# Side-chain replacements in a minibinder against a DUF4292 domain-containing protein

Target, a DUF4292 domain-containing protein from Bacteroidota: MKKLTFLLAIGSLLVAGCTTDPAADPFLITQDQVGKLHRDHTLSQLDSIYRADSLVRDTTRSQLGSASRIEVYEKGGKHLLTLSPAGDSLNLIGNIRVHDKRFTTDKNIFLGSTFGEIKEQYEIRKVITSLNNVLVLLKGTDVYITISRESLPASLRYSRDPIEAVQIPDSAPVKYLMVGWD

Starting binder, 72 residues: NDDDDESKKENKKEVSAVFEILKIQFPDFNEKEIERSFKMVKKHISDESSEELVRKAEEWLEEKAKEKEKKQ

Predicted complex (target, then binder):
Amino acid sequence: MKKLTFLLAIGSLLVAGCTTDPAADPFLITQDQVGKLHRDHTLSQLDSIYRADSLVRDTTRSQLGSASRIEVYEKGGKHLLTLSPAGDSLNLIGNIRVHDKRFTTDKNIFLGSTFGEIKEQYEIRKVITSLNNVLVLLKGTDVYITISRESLPASLRYSRDPIEAVQIPDSAPVKYLMVGWD
Amino acid sequence: NDDDDESKKENKKEVSAVFEILKIQFPDFNEKEIERSFKMVKKHISDESSEELVRKAEEWLEEKAKEKEKKQ
């Protein structure tokens, strides 16, 4: 009786411990966190962190030591994240690609955001153009995004000239939402 | 050289972000091939522009894709 009551009380405290950790929002992005993942977590900790989720590891078939991506799926199959090991520290995560709109920064930026909303919350550090994307790096955060070149004005859409932030329409939707810890 | 260290950290973030975008753009290449495109281009460019780095890496990967198709 006393031991059973103690175990139930410990179980209640453990559940209350989970409730006393409500800031561990599974979809919050901060300077140190992307949902359940914290910046200092190691690759060996992922199975514990994502115990209630599904992890799919891309095994490099031809070469050992190649960085392998880890895909995180929610129970039910929703794609949450792609995790990429850090380039020079194979024990840590270097990049995170967000796939689910529930992931939101502490400034309310998410996959449903527009470039205008990003500019309201962050200063633009740099714009880098590529074949299909406009890469946008932000000041004061490890969050970065892309805009599709299809969202540019027609005169710029197929140009190889550098794109300035002022040339990106405020209505342009975020294409990729990323966090770079590397 | 503390100012150089801060500049190197920002350059590393730029290179890492470009690396991730190239992996998405060229899904048929493994990460070592994408990494090699960067190393070859960075070795010959004095970091004048991240867009020049991206353009040259894209050209290198497109040429390697043509070579892969020919050898098949």
């Amino acid at each position: 009786m006393k031991k059973l009551t103690f175990l139930l009380a410990i179980g209640s405290l453990l559940v209350a411990g989970c409730t006393t950790d409500p800031a561990a929002d599974p979809f919050l992005i901060t300077q140190d966190q992307v949902g359940k993942l914290h910046r200092d977590h190691t690759l060996s900790q992922l199975d514990s962190i994502y115990r209630a989720d599904s992890l799919v590891r891309d095994t490099t078939r031809s070469q050992l030591g190649s960085a392998s991506r880890i895909e995180v799926y929610e129970k039910g199959g929703k794609h949450l994240l792609t995790l990429s090991p850090a380039g020079d520290s194979l024990n840590l995560i270097g990049n995170i690609r967000v796939h689910d709109k529930r992931f939101t920064t502490d400034k309310n930026i998410f996959l449903g955001s527009t470039f205008g909303e990003i500019k309201e919350q962050y200063e633009i550090r740099k714009v880098i153009t590529s074949l299909n994307n406009v890469l946008v790096l932000l000041k004061g955060t490890d969050v970065y995004i892309t805009i599709s070149r299809e969202s540019l004005p027609a005169s710029l859409r197929y140009s190889r000239d550098p794109i300035e932030a002022v040339q990106i329409p405020d209505s342009a939707p975020v294409k990729y939402l990323m966090v770079g810890w590397d | 050289n503390d100012d150089d260290d801060e500049s190197k950290k920002e350059n590393k973030k730029e290179v890492s972000a470009v690396f991730e975008i190239l992996k998405i753009q060229f899904p048929d290449f493994n990460e070592k091939e994408i990494e090699r495109s960067f190393k070859m281009v960075k070795k010959h460019i004095s970091d004048e522009s991240s867009e020049e780095l991206v353009r040259k890496a894209e050209e290198w990967l497109e040429e390697k894709a043509k070579e892969k198709e020919k050898k098949q």

The binder's first and third helices lie against the target's strands, where Ile128, Leu135, Leu137, Tyr144 and Tyr176 offer a largely nonpolar surface. Charged target residues, including Arg125, Lys126, Asp142, Arg160 and Asp182, surround it. All structures and outcomes here are computed predictions, not laboratory measurements.

Each round alters the binder and is compared with the reference, the best design up to that point.

## Round 1: Glu51Gly, Glu58Arg

Replacing glutamate 51 with glycine and glutamate 58 with arginine is predicted to be deleterious. In the third helix, Gly51 gives up packing on target Ile128 and Pro162 and a hydrogen bond to the Thr129 backbone. Arg58 loses the salt bridge to target Arg160 and the bond to the Leu131 backbone. Either replacement could be responsible.

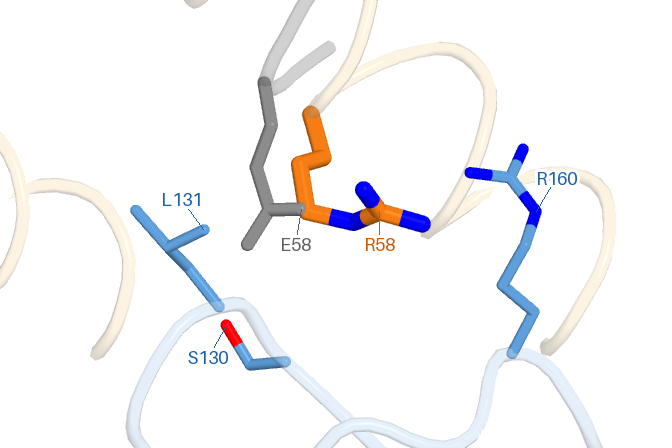
Glutamate 58 to arginine, with the old side chain gray, the new one orange, and target Ser130, Leu131 and Arg160 blue. Only one of the repeated predictions is pictured each time, with dashes for its possible hydrogen bonds; only those that persist from model to model count as bonds in the text.

## Round 2: Glu10Tyr, Glu31Trp, Glu51Leu

Together, glutamate 10 to tyrosine, glutamate 31 to tryptophan and glutamate 51 to leucine are predicted to be neutral. Tyr10, in a loop, loses the salt bridge to target Arg125. Leu51 packs on target Thr129 and Pro162 but cannot hydrogen-bond through its side chain. Trp31, in the second helix, gains a backbone bond to target Leu64, so gains may offset losses.

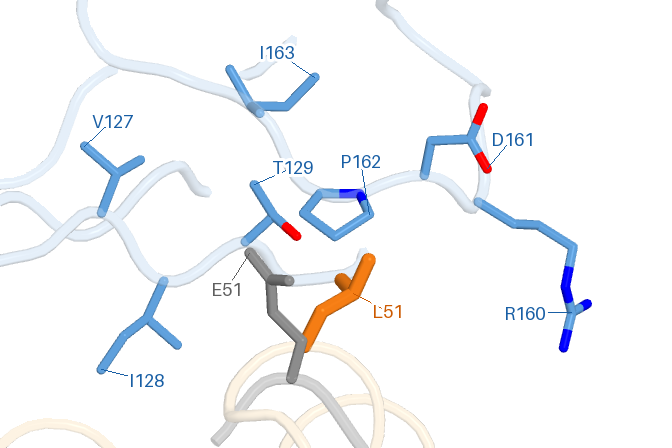
Glutamate 51 to leucine, near target Ile128, Thr129 and Pro162.

## Round 3: Lys13Arg, Glu31Leu, Arg55Lys

Lysine 13 to arginine, glutamate 31 to leucine and arginine 55 to lysine are predicted to be harmless as a set. The conservative swaps preserve the salt bridge from position 13 to target Asp142 and the packing of position 55 on target Arg160. Leu31 has no persistent partner.

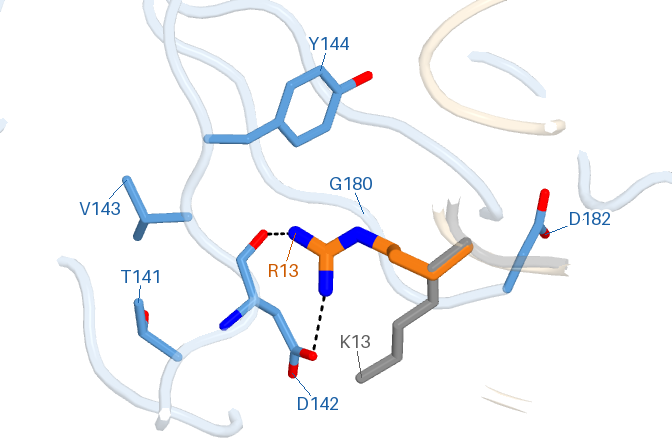
Lysine 13 to arginine, near target Asp142 and Tyr144.

## Round 4: Ser50Met

Serine 50 to methionine is predicted to be neutral. This third-helix position still packs on target Ile128 but no longer hydrogen-bonds to Lys126, suggesting that the bond is dispensable.

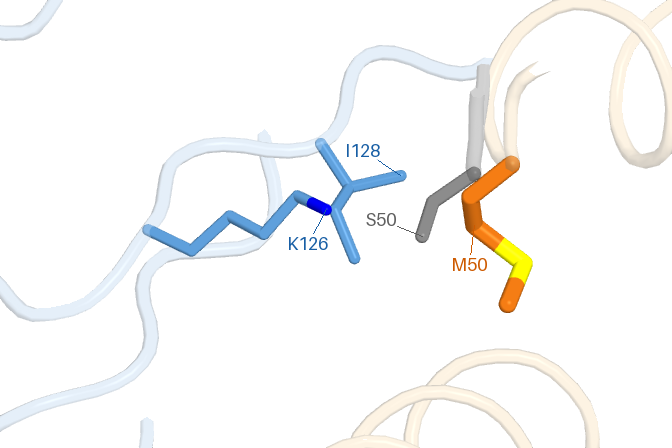
Serine 50 to methionine, beside target Lys126 and Ile128.

## Round 5: Glu51Gln

With glutamate 51 changed to glutamine, the design is expected to be a stronger binder and becomes the reference. Gln51 keeps the hydrogen bond to the backbone of target Thr129, adds one to its side chain and packs against it. An uncharged amide can both donate and accept hydrogen bonds, which probably suits this strand better than a carboxylate.

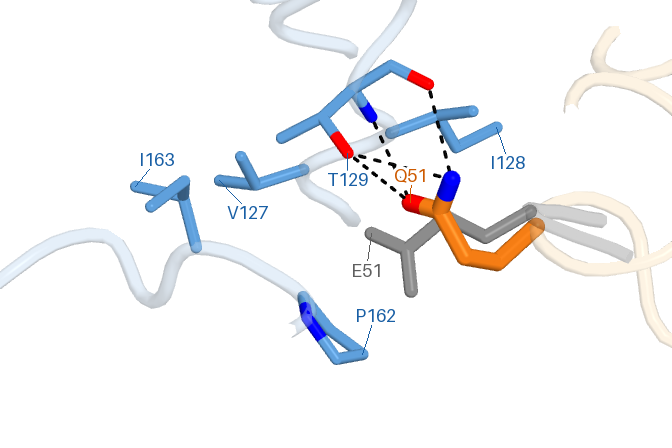
Glutamate 51 to glutamine, near target Ile128, Thr129 and Pro162.

## Round 6: Glu31Asp, Glu35Arg

Glutamate 31 to aspartate with glutamate 35 to arginine is predicted to be beneficial, and both are carried forward. In the second helix, Asp31 grazes target Arg69 instead of Ala67, while Arg35, at a position previously out of contact, brushes target Ser66. Such faint contacts do not explain the gain.

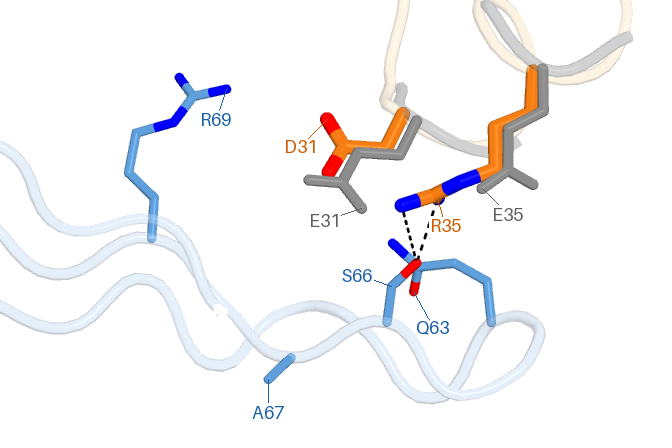
Glutamate 31 to aspartate and glutamate 35 to arginine, near target Ser66, Ala67 and Arg69.

## Round 7: Val18Ile, Ile24Val

Valine 18 to isoleucine with isoleucine 24 to valine is expected to give a weaker binder. In the first helix, Ile18 rests on target Ile128 as valine did. The shorter Val24 keeps target Tyr176 but loses Arg97, a plausible cost that this pair cannot isolate.

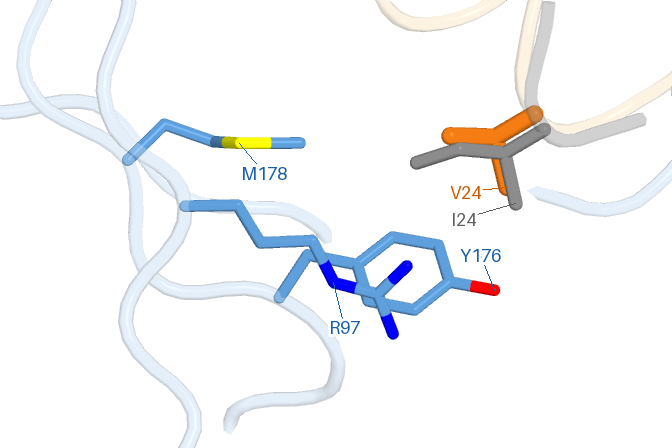
Isoleucine 24 to valine, near target Arg97, Tyr176 and Met178.

## Round 8: Glu14His, Glu20Gln, Asp31Leu

The combination of glutamate 14 to histidine, glutamate 20 to glutamine and aspartate 31 to leucine is predicted to be strongly deleterious. His14, in the first helix, retains packing on target Lys126, Ile128 and Leu137 but loses the salt bridge to Lys126. Gln20 still meets target Asn95, and Leu31 remains peripheral. The lost charge pair may contribute, though all three replacements remove a negative charge.

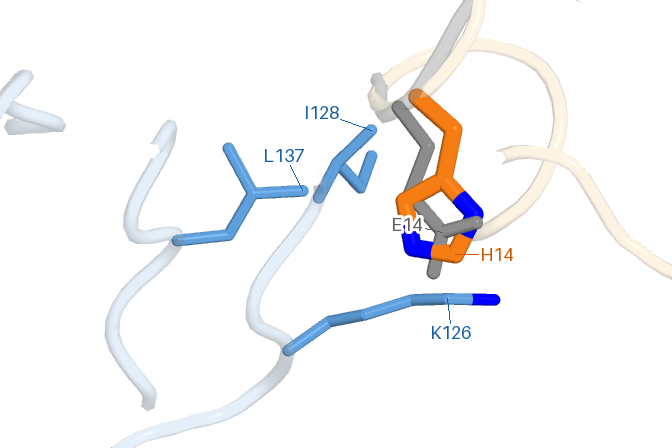
Glutamate 14 to histidine, beside target Lys126, Ile128 and Leu137.

## Round 9: Lys12Arg, Glu20Leu, Ile24Leu

Changing lysine 12 to arginine, glutamate 20 to leucine and isoleucine 24 to leucine is expected to yield a much weaker binder. Arg12, like the lysine, hardly reaches target Asp182. Leu20 only skims the polar target Asn95, on which glutamate packed. Leu24 loses target Arg97, as Val24 did, hinting that isoleucine's shape matters.

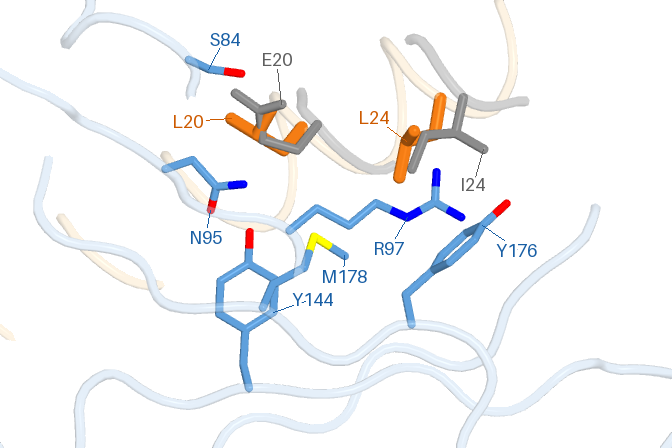
Glutamate 20 and isoleucine 24 to leucine, near target Asn95, Arg97 and Tyr176.

## Round 10: Gln25Glu

Glutamine 25 to glutamate is predicted to be harmful. This first-helix residue keeps its hydrogen bond to target Ser130 and adds bonds to the Asn133 side chain and the backbone of Leu131 through Asn133. The added contacts do not explain the outcome, although shedding water from a carboxylate may cost more than they return.

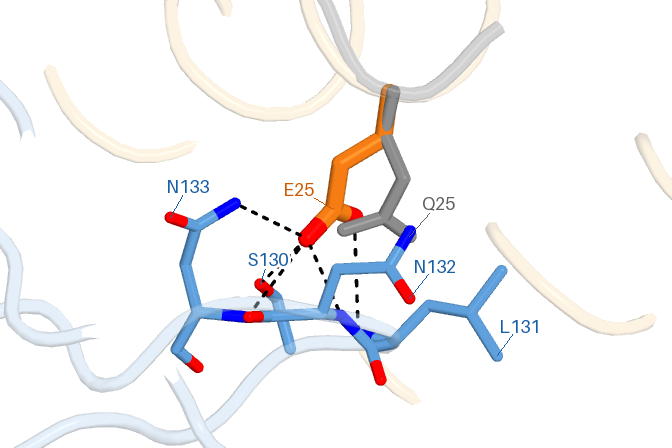
Glutamine 25 to glutamate, beside target Ser130, Leu131, Asn132 and Asn133.

## Round 11: Glu20Asn, Val54Leu

Glutamate 20 to asparagine with valine 54 to leucine is predicted to be helpful, and the pair enters the reference. Asn20 maintains the contact with target Asn95. In the third helix, Val54 packed only on target Ser130, whereas the longer Leu54 also covers Ile128 and Thr129. Broader packing is a plausible cause, though neither replacement is tested alone.

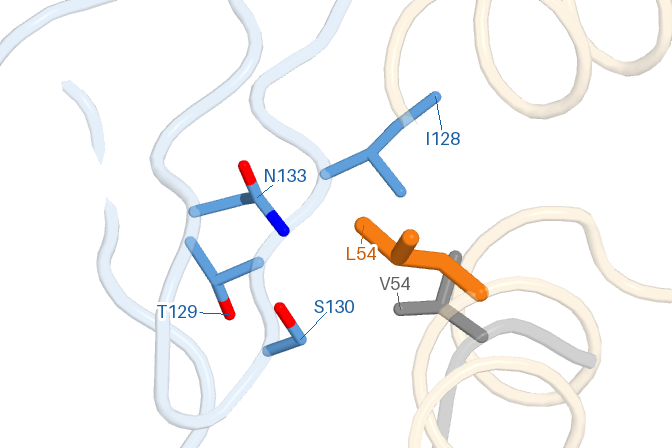
Valine 54 to leucine, against target Ile128, Thr129 and Ser130.

## Round 12: Glu10Phe, Gln25Glu

Glutamate 10 to phenylalanine with glutamine 25 to glutamate is predicted to be neutral. Phe10 exchanges the salt bridge to target Arg125 for packing on Lys126 and Ile128. Glu25 keeps the reference's hydrogen bond to target Asn133, adds others to Asn132 and Tyr176, and pairs with Lys175. That countercharge may make the acid more tolerable than in round 10.

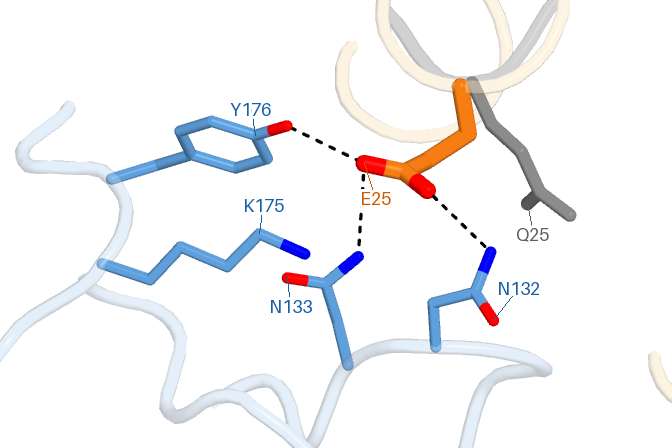
Glutamine 25 to glutamate, near target Asn132, Asn133, Lys175 and Tyr176.

## Round 13: Ala17Arg, Leu54Thr

The design carrying alanine 17 to arginine and leucine 54 to threonine is expected to be a weaker binder. Arg17, in the first helix, keeps target Tyr144, trades Leu135 for Leu137 and pairs with Asp142, while binder Lys13 loses its own bridge to that aspartate. The smaller, polar Thr54 loses target Thr129. Reduced packing or competition for Asp142 could be responsible.

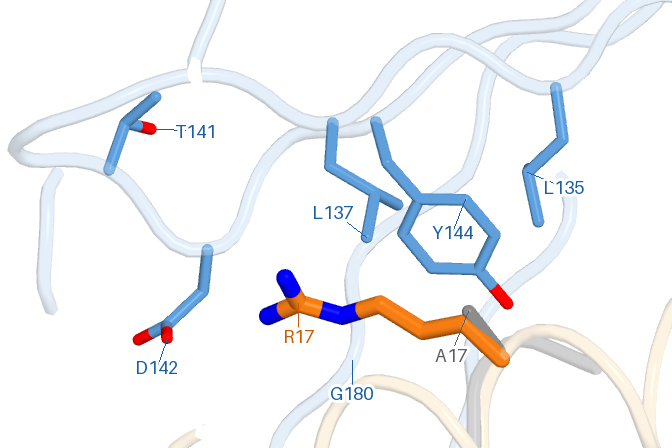
Alanine 17 to arginine, near target Leu137, Asp142 and Tyr144.

## Round 14: Ser50Glu

Serine 50 to glutamate is predicted to be strongly harmful. The hydrogen bond to target Lys126 becomes a salt bridge, but binder Leu54 loses target Thr129 and binder Glu59 loses its bridge to target Arg160. The new acid may unsettle the third helix or compete with binder Glu14, which already pairs with Lys126.

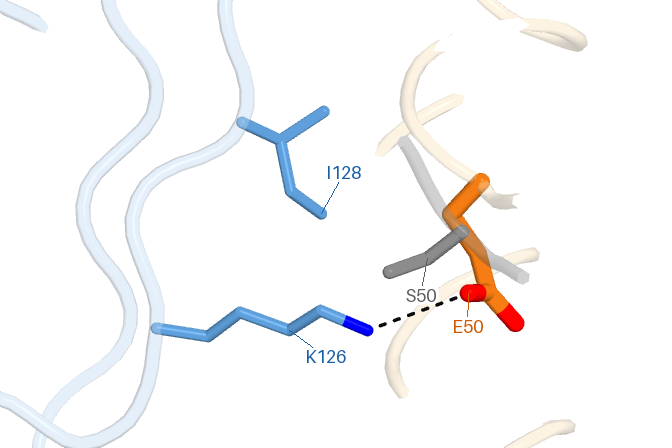
Serine 50 to glutamate, beside target Lys126 and Ile128.

## Round 15: Glu10Asp

Glutamate 10 to aspartate is predicted to be harmless. The shorter acid no longer packs on target Arg125 but keeps the salt bridge, so that packing appears to matter little.

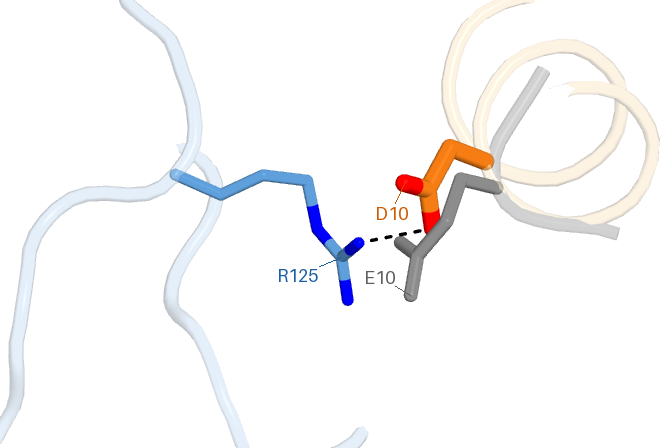
Glutamate 10 to aspartate, beside target Arg125.

## Round 16: Glu14Ala, Ser50Glu

Glutamate 14 to alanine with serine 50 to glutamate is predicted to be deleterious. Ala14 forfeits salt bridges to target Arg125 and Lys126 and only grazes Ile128 and Leu137. Glu50 pairs with Lys126 and packs on Ile128. The penalty is smaller than for Glu50 alone, consistent with competition between the two acids.

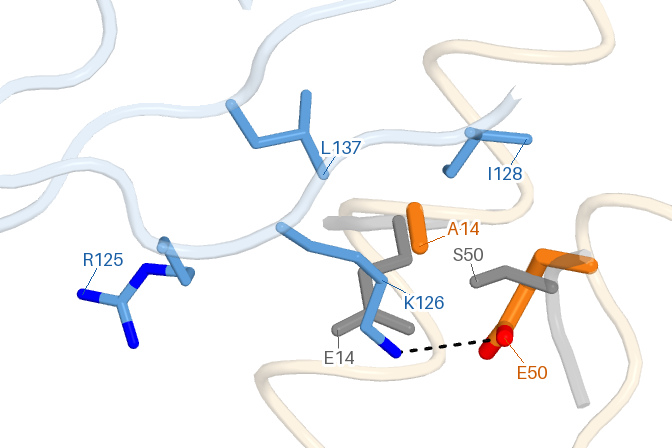
Glutamate 14 to alanine and serine 50 to glutamate, near target Arg125, Lys126, Ile128 and Leu137.

## Round 17: Glu10Phe, Ser16Asn, Ala17Arg

Glutamate 10 to phenylalanine, serine 16 to asparagine and alanine 17 to arginine are expected to give a stronger binder, and all are kept. Phe10 leaves target Arg125 and finds no lasting partner. Asn16 packs on target Asp182, which serine scarcely reached. Arg17 packs on target Leu137, Tyr144 and Gly180, hydrogen-bonds to the Gly180 and Asp182 backbones, and forms a salt bridge with Asp182. This different partner, or the retained Leu54, may explain the contrast with round 13.

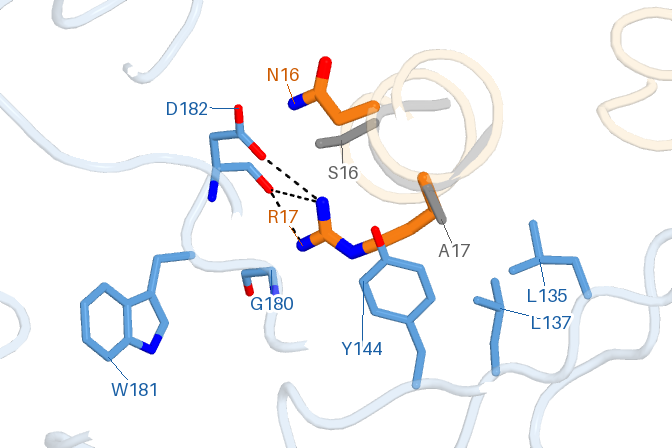
Alanine 17 to arginine and serine 16 to asparagine, near target Leu137, Tyr144, Gly180 and Asp182.

## The final design

The best design overall combines the replacements from rounds 5, 6, 11 and 17. It is expected to be a much stronger binder than the start, and its interface is predicted with confidence.

Final binder: NDDDDESKKFNKKEVNRVFNILKIQFPDFNDKEIRRSFKMVKKHISDESSQELLRKAEEWLEEKAKEKEKKQ

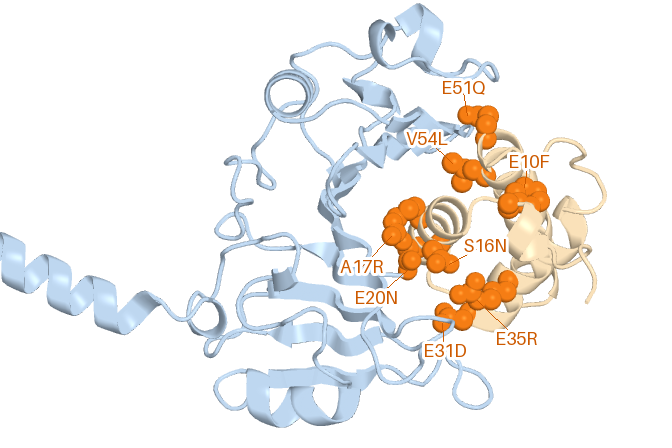
The final complex, with the target pale blue, the binder pale orange, and side chains that differ from the start as orange spheres.

## What the target wants from a binder

On the binder's first helix, the predictions favor glutamate at 14 against target Lys126 and isoleucine at 24 against target Arg97 and Tyr176. Between them, binder Ile21, never varied, covers target Leu135, Thr146 and Met178. The best design also has arginine at 17 and asparagine at 16 engaging target Asp182, and asparagine at 20 beside target Asn95.

On the third helix, they favor an uncharged amide at 51, leucine at 54 and glutamate at 58, following the target from Ile128 to Asn133. Binder position 10 appears tolerant. Of all these preferences, only glutamine 51 is isolated by a single replacement.

The predictions argue against glutamate at 50, and against glutamate at 25 without a countercharge. Less certainly, they disfavor removing the acid at 14, reshaping isoleucine 24 or shrinking position 54. An extra hydrogen bond or salt bridge does not by itself improve predicted binding.